# Changing an antibody's contacts with the KDM5C ARID domain

The starting design is an antibody Fv that sits across helices from both ends of its target, the ARID domain of mouse lysine-specific demethylase 5C.

Target: TRVKLNYLDQIAKFWEIQGSSLKIPNVERRILDLYSLSKIVVEEGGYETICKDRRWARVAQRLNYPPGKNIGSLLRSHYERIVYPYEMYQS

Starting design: VH: EVQLVQSGAEVKKPGESLKISCKGSGYDFTKYFIGWVRQMPGKGLEWMGIILPVLSDTRYSPSFQGQVTISADKSITTAYLQWSSLKASDTAMYYCARLKHPNKEDDSLLWGQGTLVTVSS VL: DIVMTQTPLSSPVTLGQPASISCRSSQSLVLLTGKNELSWLQQRPGQPPRLLIYEASNRASGVPDRFSGSGAGTDFTLKISRVEAEDVGVYYCMQDKRYPLTFGGGTKVEIK

Predicted complex (target, then binder):
Amino acid sequence: TRVKLNYLDQIAKFWEIQGSSLKIPNVERRILDLYSLSKIVVEEGGYETICKDRRWARVAQRLNYPPGKNIGSLLRSHYERIVYPYEMYQS
Amino acid sequence: EVQLVQSGAEVKKPGESLKISCKGSGYDFTKYFIGWVRQMPGKGLEWMGIILPVLSDTRYSPSFQGQVTISADKSITTAYLQWSSLKASDTAMYYCARLKHPNKEDDSLLWGQGTLVTVSS
Amino acid sequence: DIVMTQTPLSSPVTLGQPASISCRSSQSLVLLTGKNELSWLQQRPGQPPRLLIYEASNRASGVPDRFSGSGAGTDFTLKISRVEAEDVGVYYCMQDKRYPLTFGGGTKVEIK
């Protein structure tokens, strides 16, 4: 959608002007939806709250990933590296 | 009023240190990239590097890496450009600039008034 | 680095006549949304740079409509429809798509 494309442009630009190319990771053989990940993290109360309450598996569930395989932990890692710095810039 | 106000002109000798400043006011200083631009006498504009104060994340253009230090103090909304040992070739006008923020209204590239640095024996 | 090449280096213009400045980038400046990360700056004698045009074609606040920008991808143009005395100065294109940020070499506009 247009909102998602604008989000992708802005987060990519944020990294590119700092000398880092944005490479969107694959999770379970599909391209990670950074926009939905960001939105779900906000809805769940933010990065710190999700970590404290151990709810990264719920984030994975909301992104329609199958249970198991430490998908929540992988999503946390990608969020910390890619999305969290951009969200601090945005907020 | 959104502004960038730079410190005054400097006359220095080679080998001396220098720290010049760029104070931002009228906006959320922590959320905007601040860049430094050099303009040597009679020459064009060159980006030296940028900082994002909220993350304290600094990047230098390759030709300026190791030549200067860019920093910021969020508590007084001020960015800095700093030399440990000036050379005559550092004689130039130095501008700070605030990059636009893509999701904020009235967000445009904004320039400070410039700081003339003269380095001569 | 994205190299920005401006032509001409100097543009002497009769008062009231048009001026046209070209900027070419070594890589495309287009984003996924179709926006082009190309700005035009004006530097009057003795003054700091001033933003004229952003995203290739949008005039910044307070910029007269005799200034217009066009182009996309790698080729961009700034036009002044009728040059006035206050338009004397050096004009720069600048890209802010990719590290490091880079400027064109500048074009001096002067009244002949």

Numbering runs sequentially along each chain, not by an antibody scheme. Binder residues are marked heavy or light, and unmarked residues belong to the target.

Heavy F33, L52 and L55 cover a largely hydrophobic patch that includes target F14, I17, M88 and Y89. Light L32 and T33 hydrogen-bond to target D9, while charged light-chain residues pair with target K13 and E16. Every verdict on binding below comes from a prediction, as does every structure, and nothing is measured. Each mutant is built on the best design so far, the incumbent.

1. Heavy F33R, heavy L55W and light T33H arrive together. The phenylalanine contacts F14, I17, Q18 and Y89, the leucine P85 and M88, and the threonine L5, N6 and D9. The prediction is a far worse binder. No reliable pose emerges, so contacts cannot explain the loss.

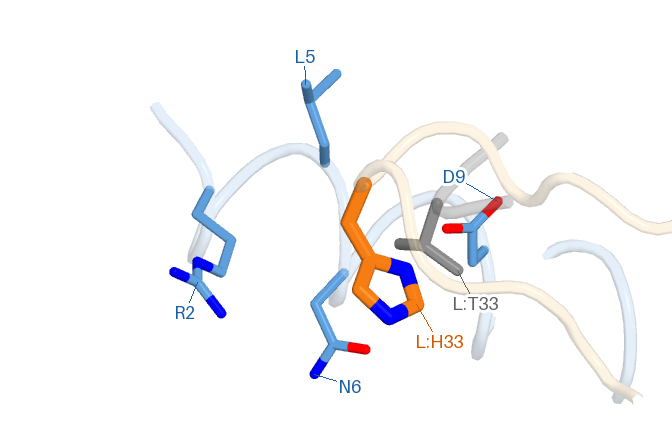
Light T33H near target R2, L5, N6 and D9, with the old side chain gray, the new one orange and target residues blue. Only one of the repeated predictions is pictured each time, with dashes for its possible hydrogen bonds; only those that persist from model to model count as bonds in the text.

2. Heavy R59Y replaces an arginine bonded to the Q18 backbone, and light D96G replaces an aspartate paired with K13. Computationally, this mutant binds slightly less well than the incumbent. The tyrosine still hydrogen-bonds to Q18, but the salt bridge disappears, as does a backbone bond between light Y99 and target E16. Those losses may account for the dip.

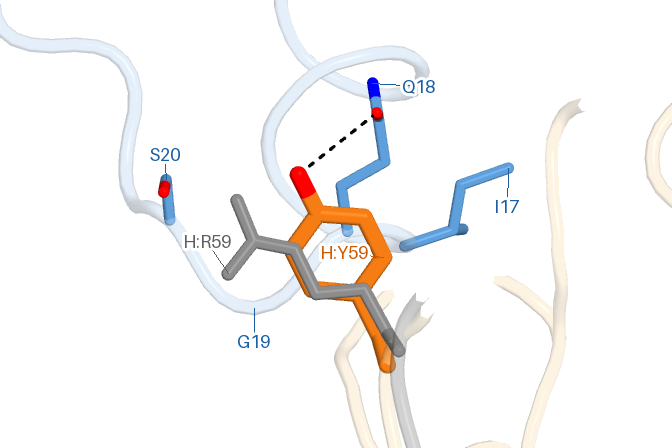
Heavy R59Y near target I17, Q18, G19 and S20.

3. Heavy P102I changes a CDR-H3 proline resting against Q10 and Y89. Carrying it, the binder improves in predicted binding and becomes the incumbent. Isoleucine keeps both contacts, reaches K13 and F14, and makes a backbone hydrogen bond to Y89. It probably fills this site better, and unlike proline it has a backbone NH to offer.

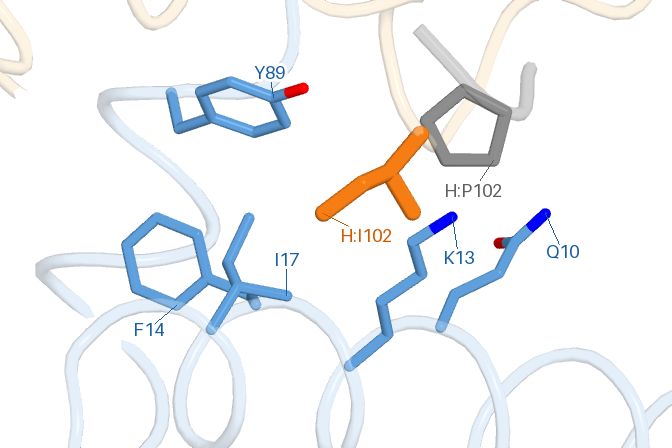
Heavy P102I among target Q10, K13, F14, I17 and Y89.

4. Light L32I alters a leucine lying against L5 and D9, while light E37L replaces a glutamate salt-bridged to K13. The pair weakens modelled binding. Isoleucine keeps only the backbone bond to D9, and neighboring light T33 loses its packing against L5 and N6. The new leucine touches K13 but offers its charge no partner. Either substitution could be responsible.

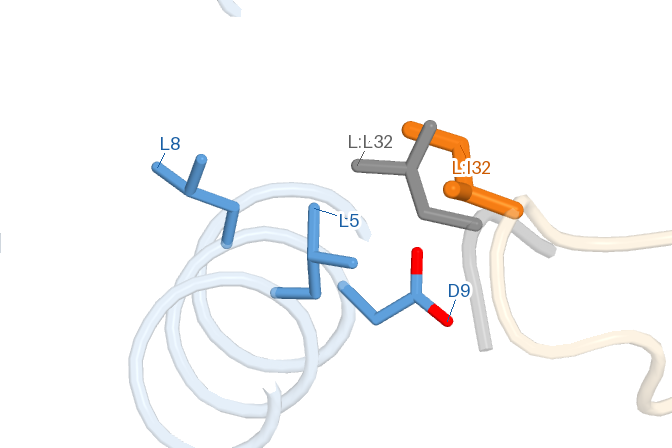
Light L32I beside target L5, L8 and D9.

5. Heavy V54T changes a valine that grazes M88 and Y89, and light L32A changes the leucine on L5 and D9. The computed verdict is a slightly worse binder. Threonine settles against M88, while alanine retains just the backbone bond to D9. As in the previous mutant, lost leucine packing is a plausible cost.

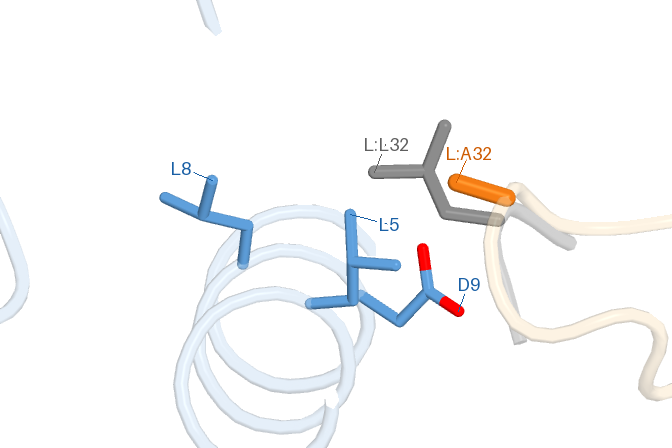
Light L32A beside target L5, L8 and D9.

6. Heavy N103G removes a side chain that hydrogen-bonds to Q10 and Y86 and leans on Y86 and Q90. In the model, this mutant binds comparably to the incumbent, which stays. Glycine hardly reaches the target, suggesting that the asparagine's bonds bring little net benefit, perhaps because water can replace them.

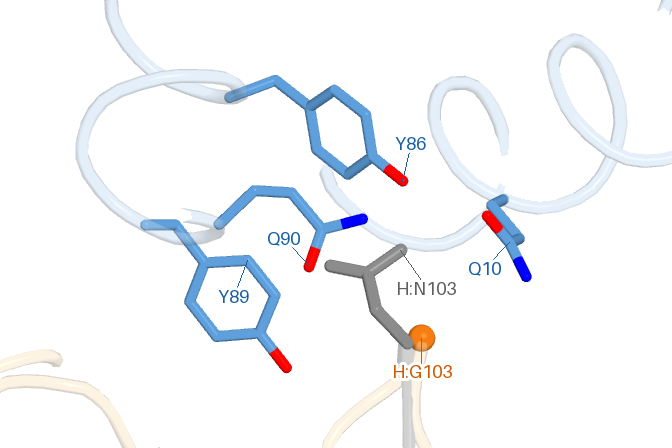
Heavy N103G near target Q10, Y86, Y89 and Q90.

7. Heavy N103G returns with light K97R and light Y99S in CDR-L3. The lysine skims E16 and I17, while the tyrosine lies along I17, Q18 and G19 and shares a backbone bond with E16. Predicted binding is slightly improved, and all three substitutions carry forward. Serine preserves the backbone bond and the I17 contact, while arginine only brushes E16. The contacts do not explain the gain.

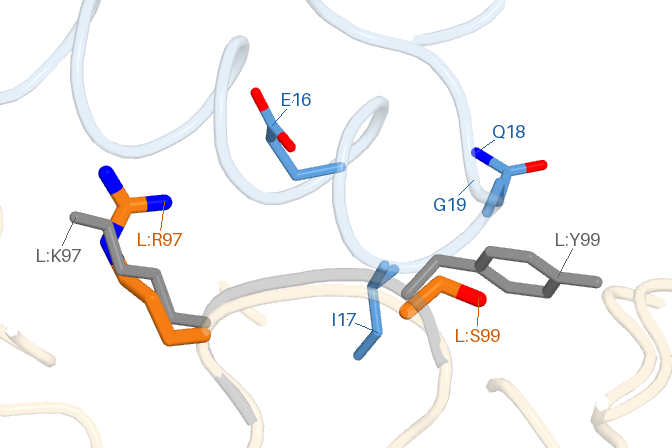
Light Y99S and K97R near target E16, I17, Q18 and G19.

8. Heavy G103P, light R97K and light S99A revisit those positions, where only the serine makes substantial contact, with E16 and I17. Together they weaken predicted binding. Alanine keeps the serine's contacts, and proline and lysine stay marginal, but heavy K31 loses its packing on M88 and Y89. Proline may constrain CDR-H3 unfavorably, though its effect is not isolated.

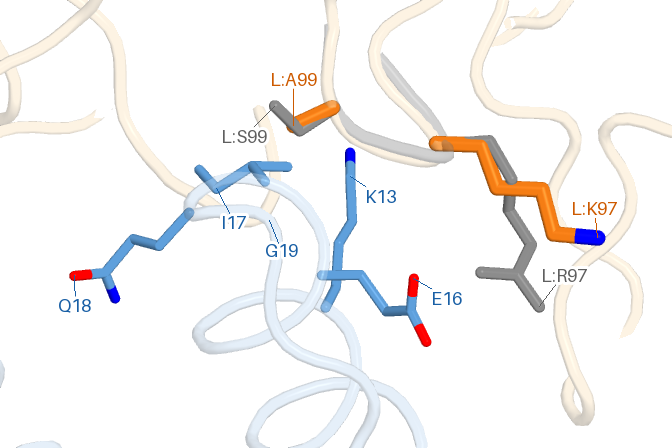
Light S99A and R97K near target K13, E16, I17, Q18 and G19.

9. Heavy E105P changes a CDR-H3 glutamate with no persistent target contact. The prediction is a neutral change, and it is not kept. Proline also stays clear of the target, which probably explains the indifference, although heavy R59 loses its bond to the Q18 backbone.

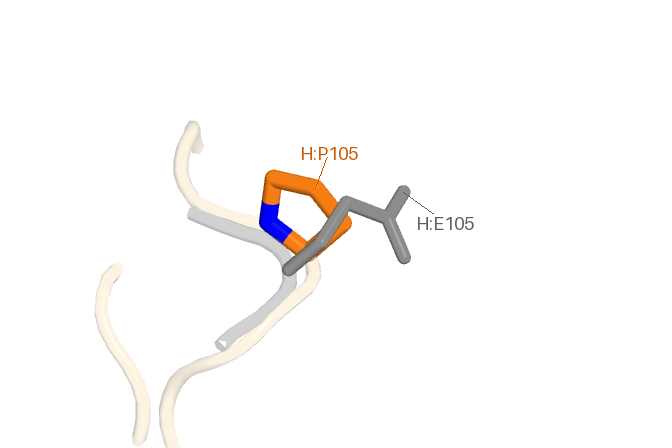
Heavy E105P, with no target residue close enough to draw.

10. Heavy L52Y, light T33E and light K35G replace a leucine on F14 and Y89, a threonine hydrogen-bonded to D9, and a lysine just within reach of N6. Computationally, the mutant binds far less well than the incumbent. Tyrosine keeps the leucine's partners and glycine adds a backbone bond to D9, but the threonine's side-chain bond is gone. Placing glutamate beside the negatively charged D9 is one likely cost.

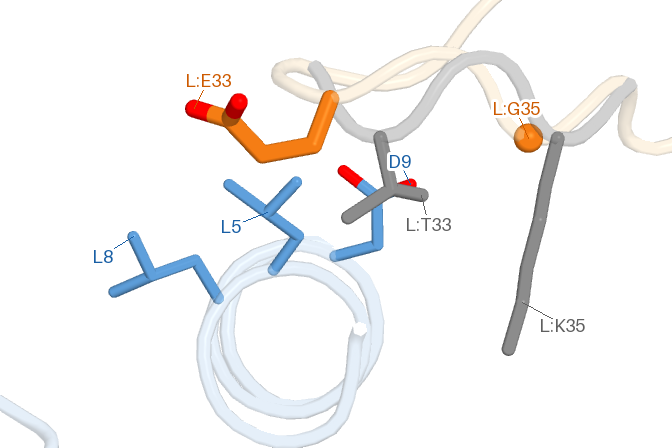
Light T33E and K35G near target L5, L8 and D9, with the old binder laid onto the new pose.

11. Heavy F33Q replaces the ring touching F14, I17, Q18 and Y89, and heavy G103V replaces a glycine at the edge of Q10 and Q90. Predicted binding is essentially unchanged, so the incumbent stays. Glutamine and heavy D57 both gain hydrogen bonds to Q18, and valine meets Y86. These additions may offset the lost aromatic packing.

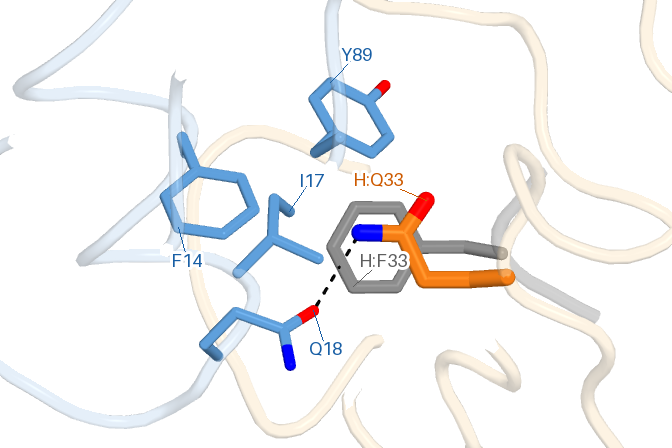
Heavy F33Q among target F14, I17, Q18 and Y89.

12. Heavy F33S changes the same ring, and light L32R changes the leucine on L5 and D9. The pair greatly weakens modelled binding. Arginine forms a salt bridge with D9, but serine scarcely reaches I17, and heavy L52 loses F14. The new charge pair apparently cannot make up for a poorly covered hydrophobic patch.

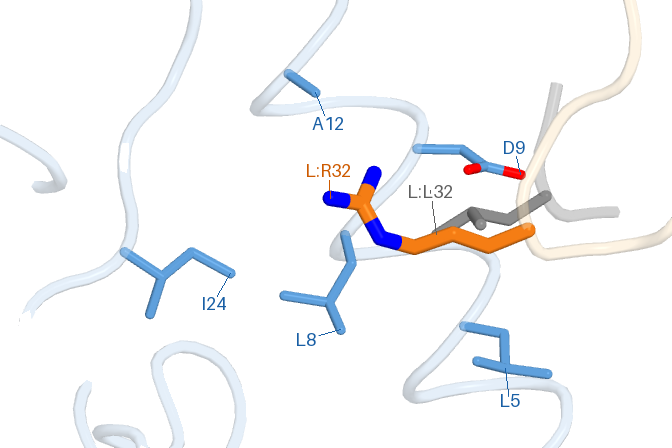
Light L32R near target L5, L8, D9, A12 and I24.

13. Heavy F33V alone now replaces the ring on F14, I17, Q18 and Y89. The prediction is a worse binder. Valine manages only a glancing contact with I17. Hydrophobic character alone seems insufficient here, and the side chain probably needs enough length to reach the target, which phenylalanine and glutamine both have.

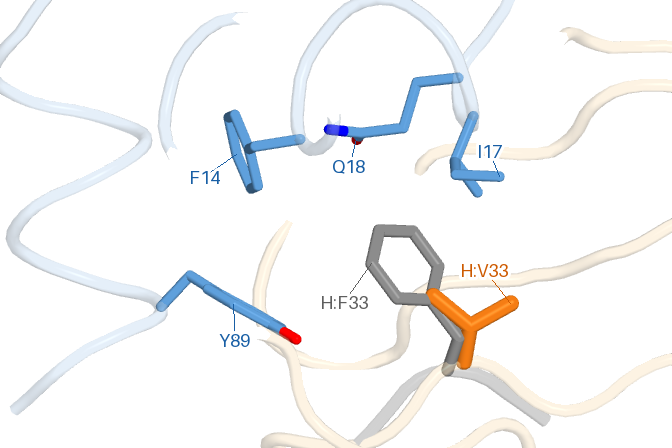
Heavy F33V among target F14, I17, Q18 and Y89.

14. Heavy L52M changes the leucine on F14 and Y89, and light R98Y replaces an arginine salt-bridged to E16. Computed binding is comparable to the incumbent's, and neither is kept. Methionine holds only Y89, while tyrosine makes little contact with E16. The lost interactions may be dispensable, or balanced by small gains elsewhere, such as heavy R59 meeting target G19.

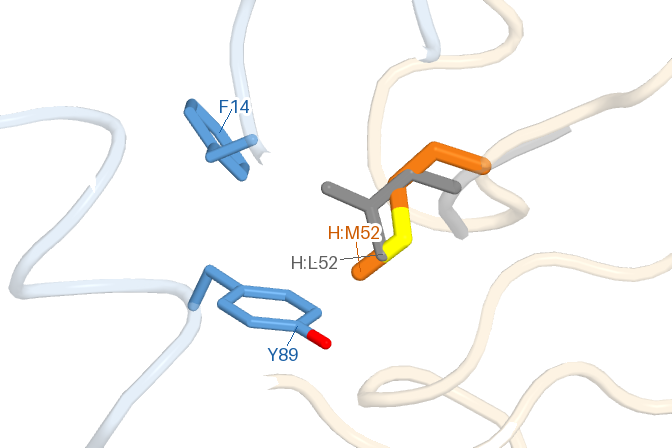
Heavy L52M beside target F14 and Y89.

15. Heavy I102N puts a polar side chain of similar size where isoleucine contacts Q10, K13, F14 and Y89. With it, the binder is impaired in predicted binding. Asparagine adds hydrogen bonds to Q10 but loses F14. The original proline also misses F14, so nonpolar contact with that ring probably underlies isoleucine's advantage.

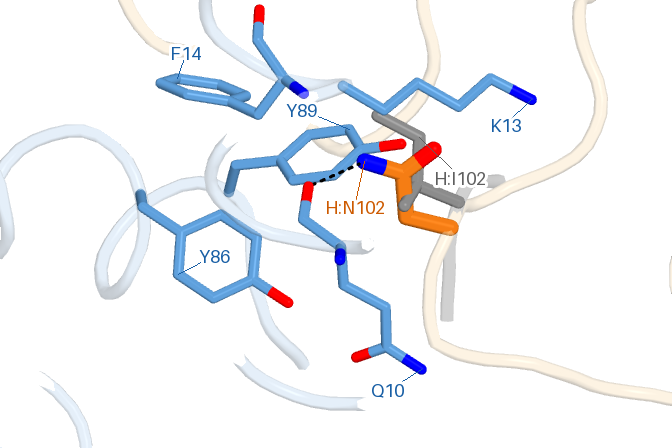
Heavy I102N among target Q10, K13, F14, Y86 and Y89.

16. Heavy D57S changes an aspartate at the fringe of Q18, and light E37Q changes the glutamate paired with K13. Together they strengthen predicted binding, and both carry forward. Serine hydrogen-bonds to Q18, while glutamine stays against K13 and trades the salt bridge for a hydrogen bond. Neutral polar groups may cost less to bury than charged ones, though neither substitution is tested alone.

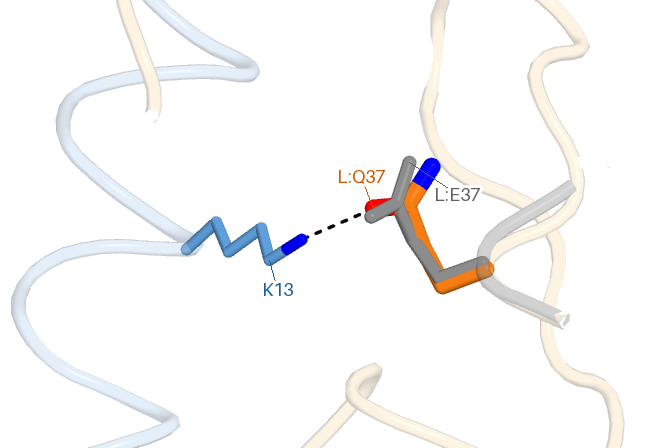
Light E37Q beside target K13.

17. Heavy R59N, heavy G103H and light L31K replace an arginine on Q18 and G19, a glycine near Q10 and Q90, and a leucine on D9. The computed change is about neutral, and the incumbent stays. Asparagine bonds to the I17 backbone, histidine bonds to Q10 and Q90, and lysine still touches D9. Light R97 and S99 lose their bonds to target E16, possibly cancelling those gains.

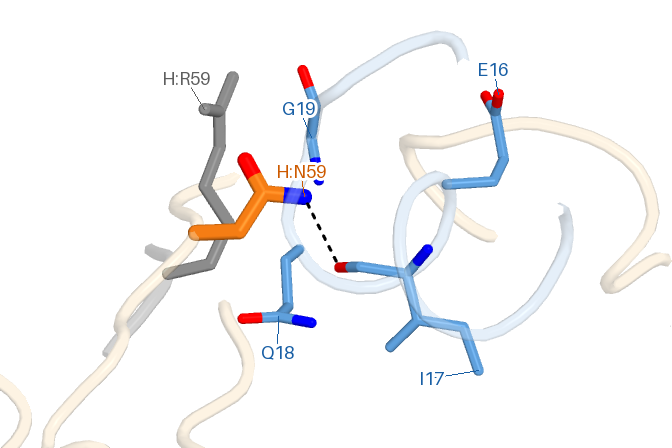
Heavy R59N near target E16, I17, Q18 and G19.

The best design overall is mutant 16, which carries heavy D57S, P102I and N103G with light E37Q, K97R and Y99S. It is predicted to bind far better than the starting design, and its interface is modelled with confidence.

Final design: VH: EVQLVQSGAEVKKPGESLKISCKGSGYDFTKYFIGWVRQMPGKGLEWMGIILPVLSSTRYSPSFQGQVTISADKSITTAYLQWSSLKASDTAMYYCARLKHIGKEDDSLLWGQGTLVTVSS VL: DIVMTQTPLSSPVTLGQPASISCRSSQSLVLLTGKNQLSWLQQRPGQPPRLLIYEASNRASGVPDRFSGSGAGTDFTLKISRVEAEDVGVYYCMQDRRSPLTFGGGTKVEIK

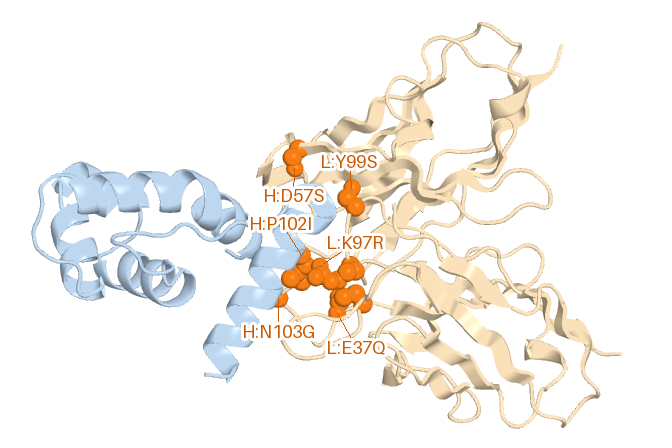
The final complex, with the target pale blue, the binder pale orange and side chains that differ from the start as orange spheres.

The predictions favor a binder that covers target F14, I17 and Y89 with well-fitted nonpolar side chains: isoleucine at heavy 102 and phenylalanine at heavy 33, supported by heavy L52. Around that core, they favor neutral hydrogen-bonding partners at heavy 57 and light 37, taken as a pair, for target Q18 and K13. Light L32 and T33 are best kept against target L5 and D9, although that evidence comes from combined substitutions. In the final model, light D96 pairs with target K13, and light R97 and R98 pair with target E16.

The changes to avoid, by these predictions, are short side chains at heavy 33, proline or asparagine at heavy 102, and probably an acidic residue facing target D9. Heavy 103 accepts several side chains, and extra hydrogen bonds there bring no evident gain in predicted binding.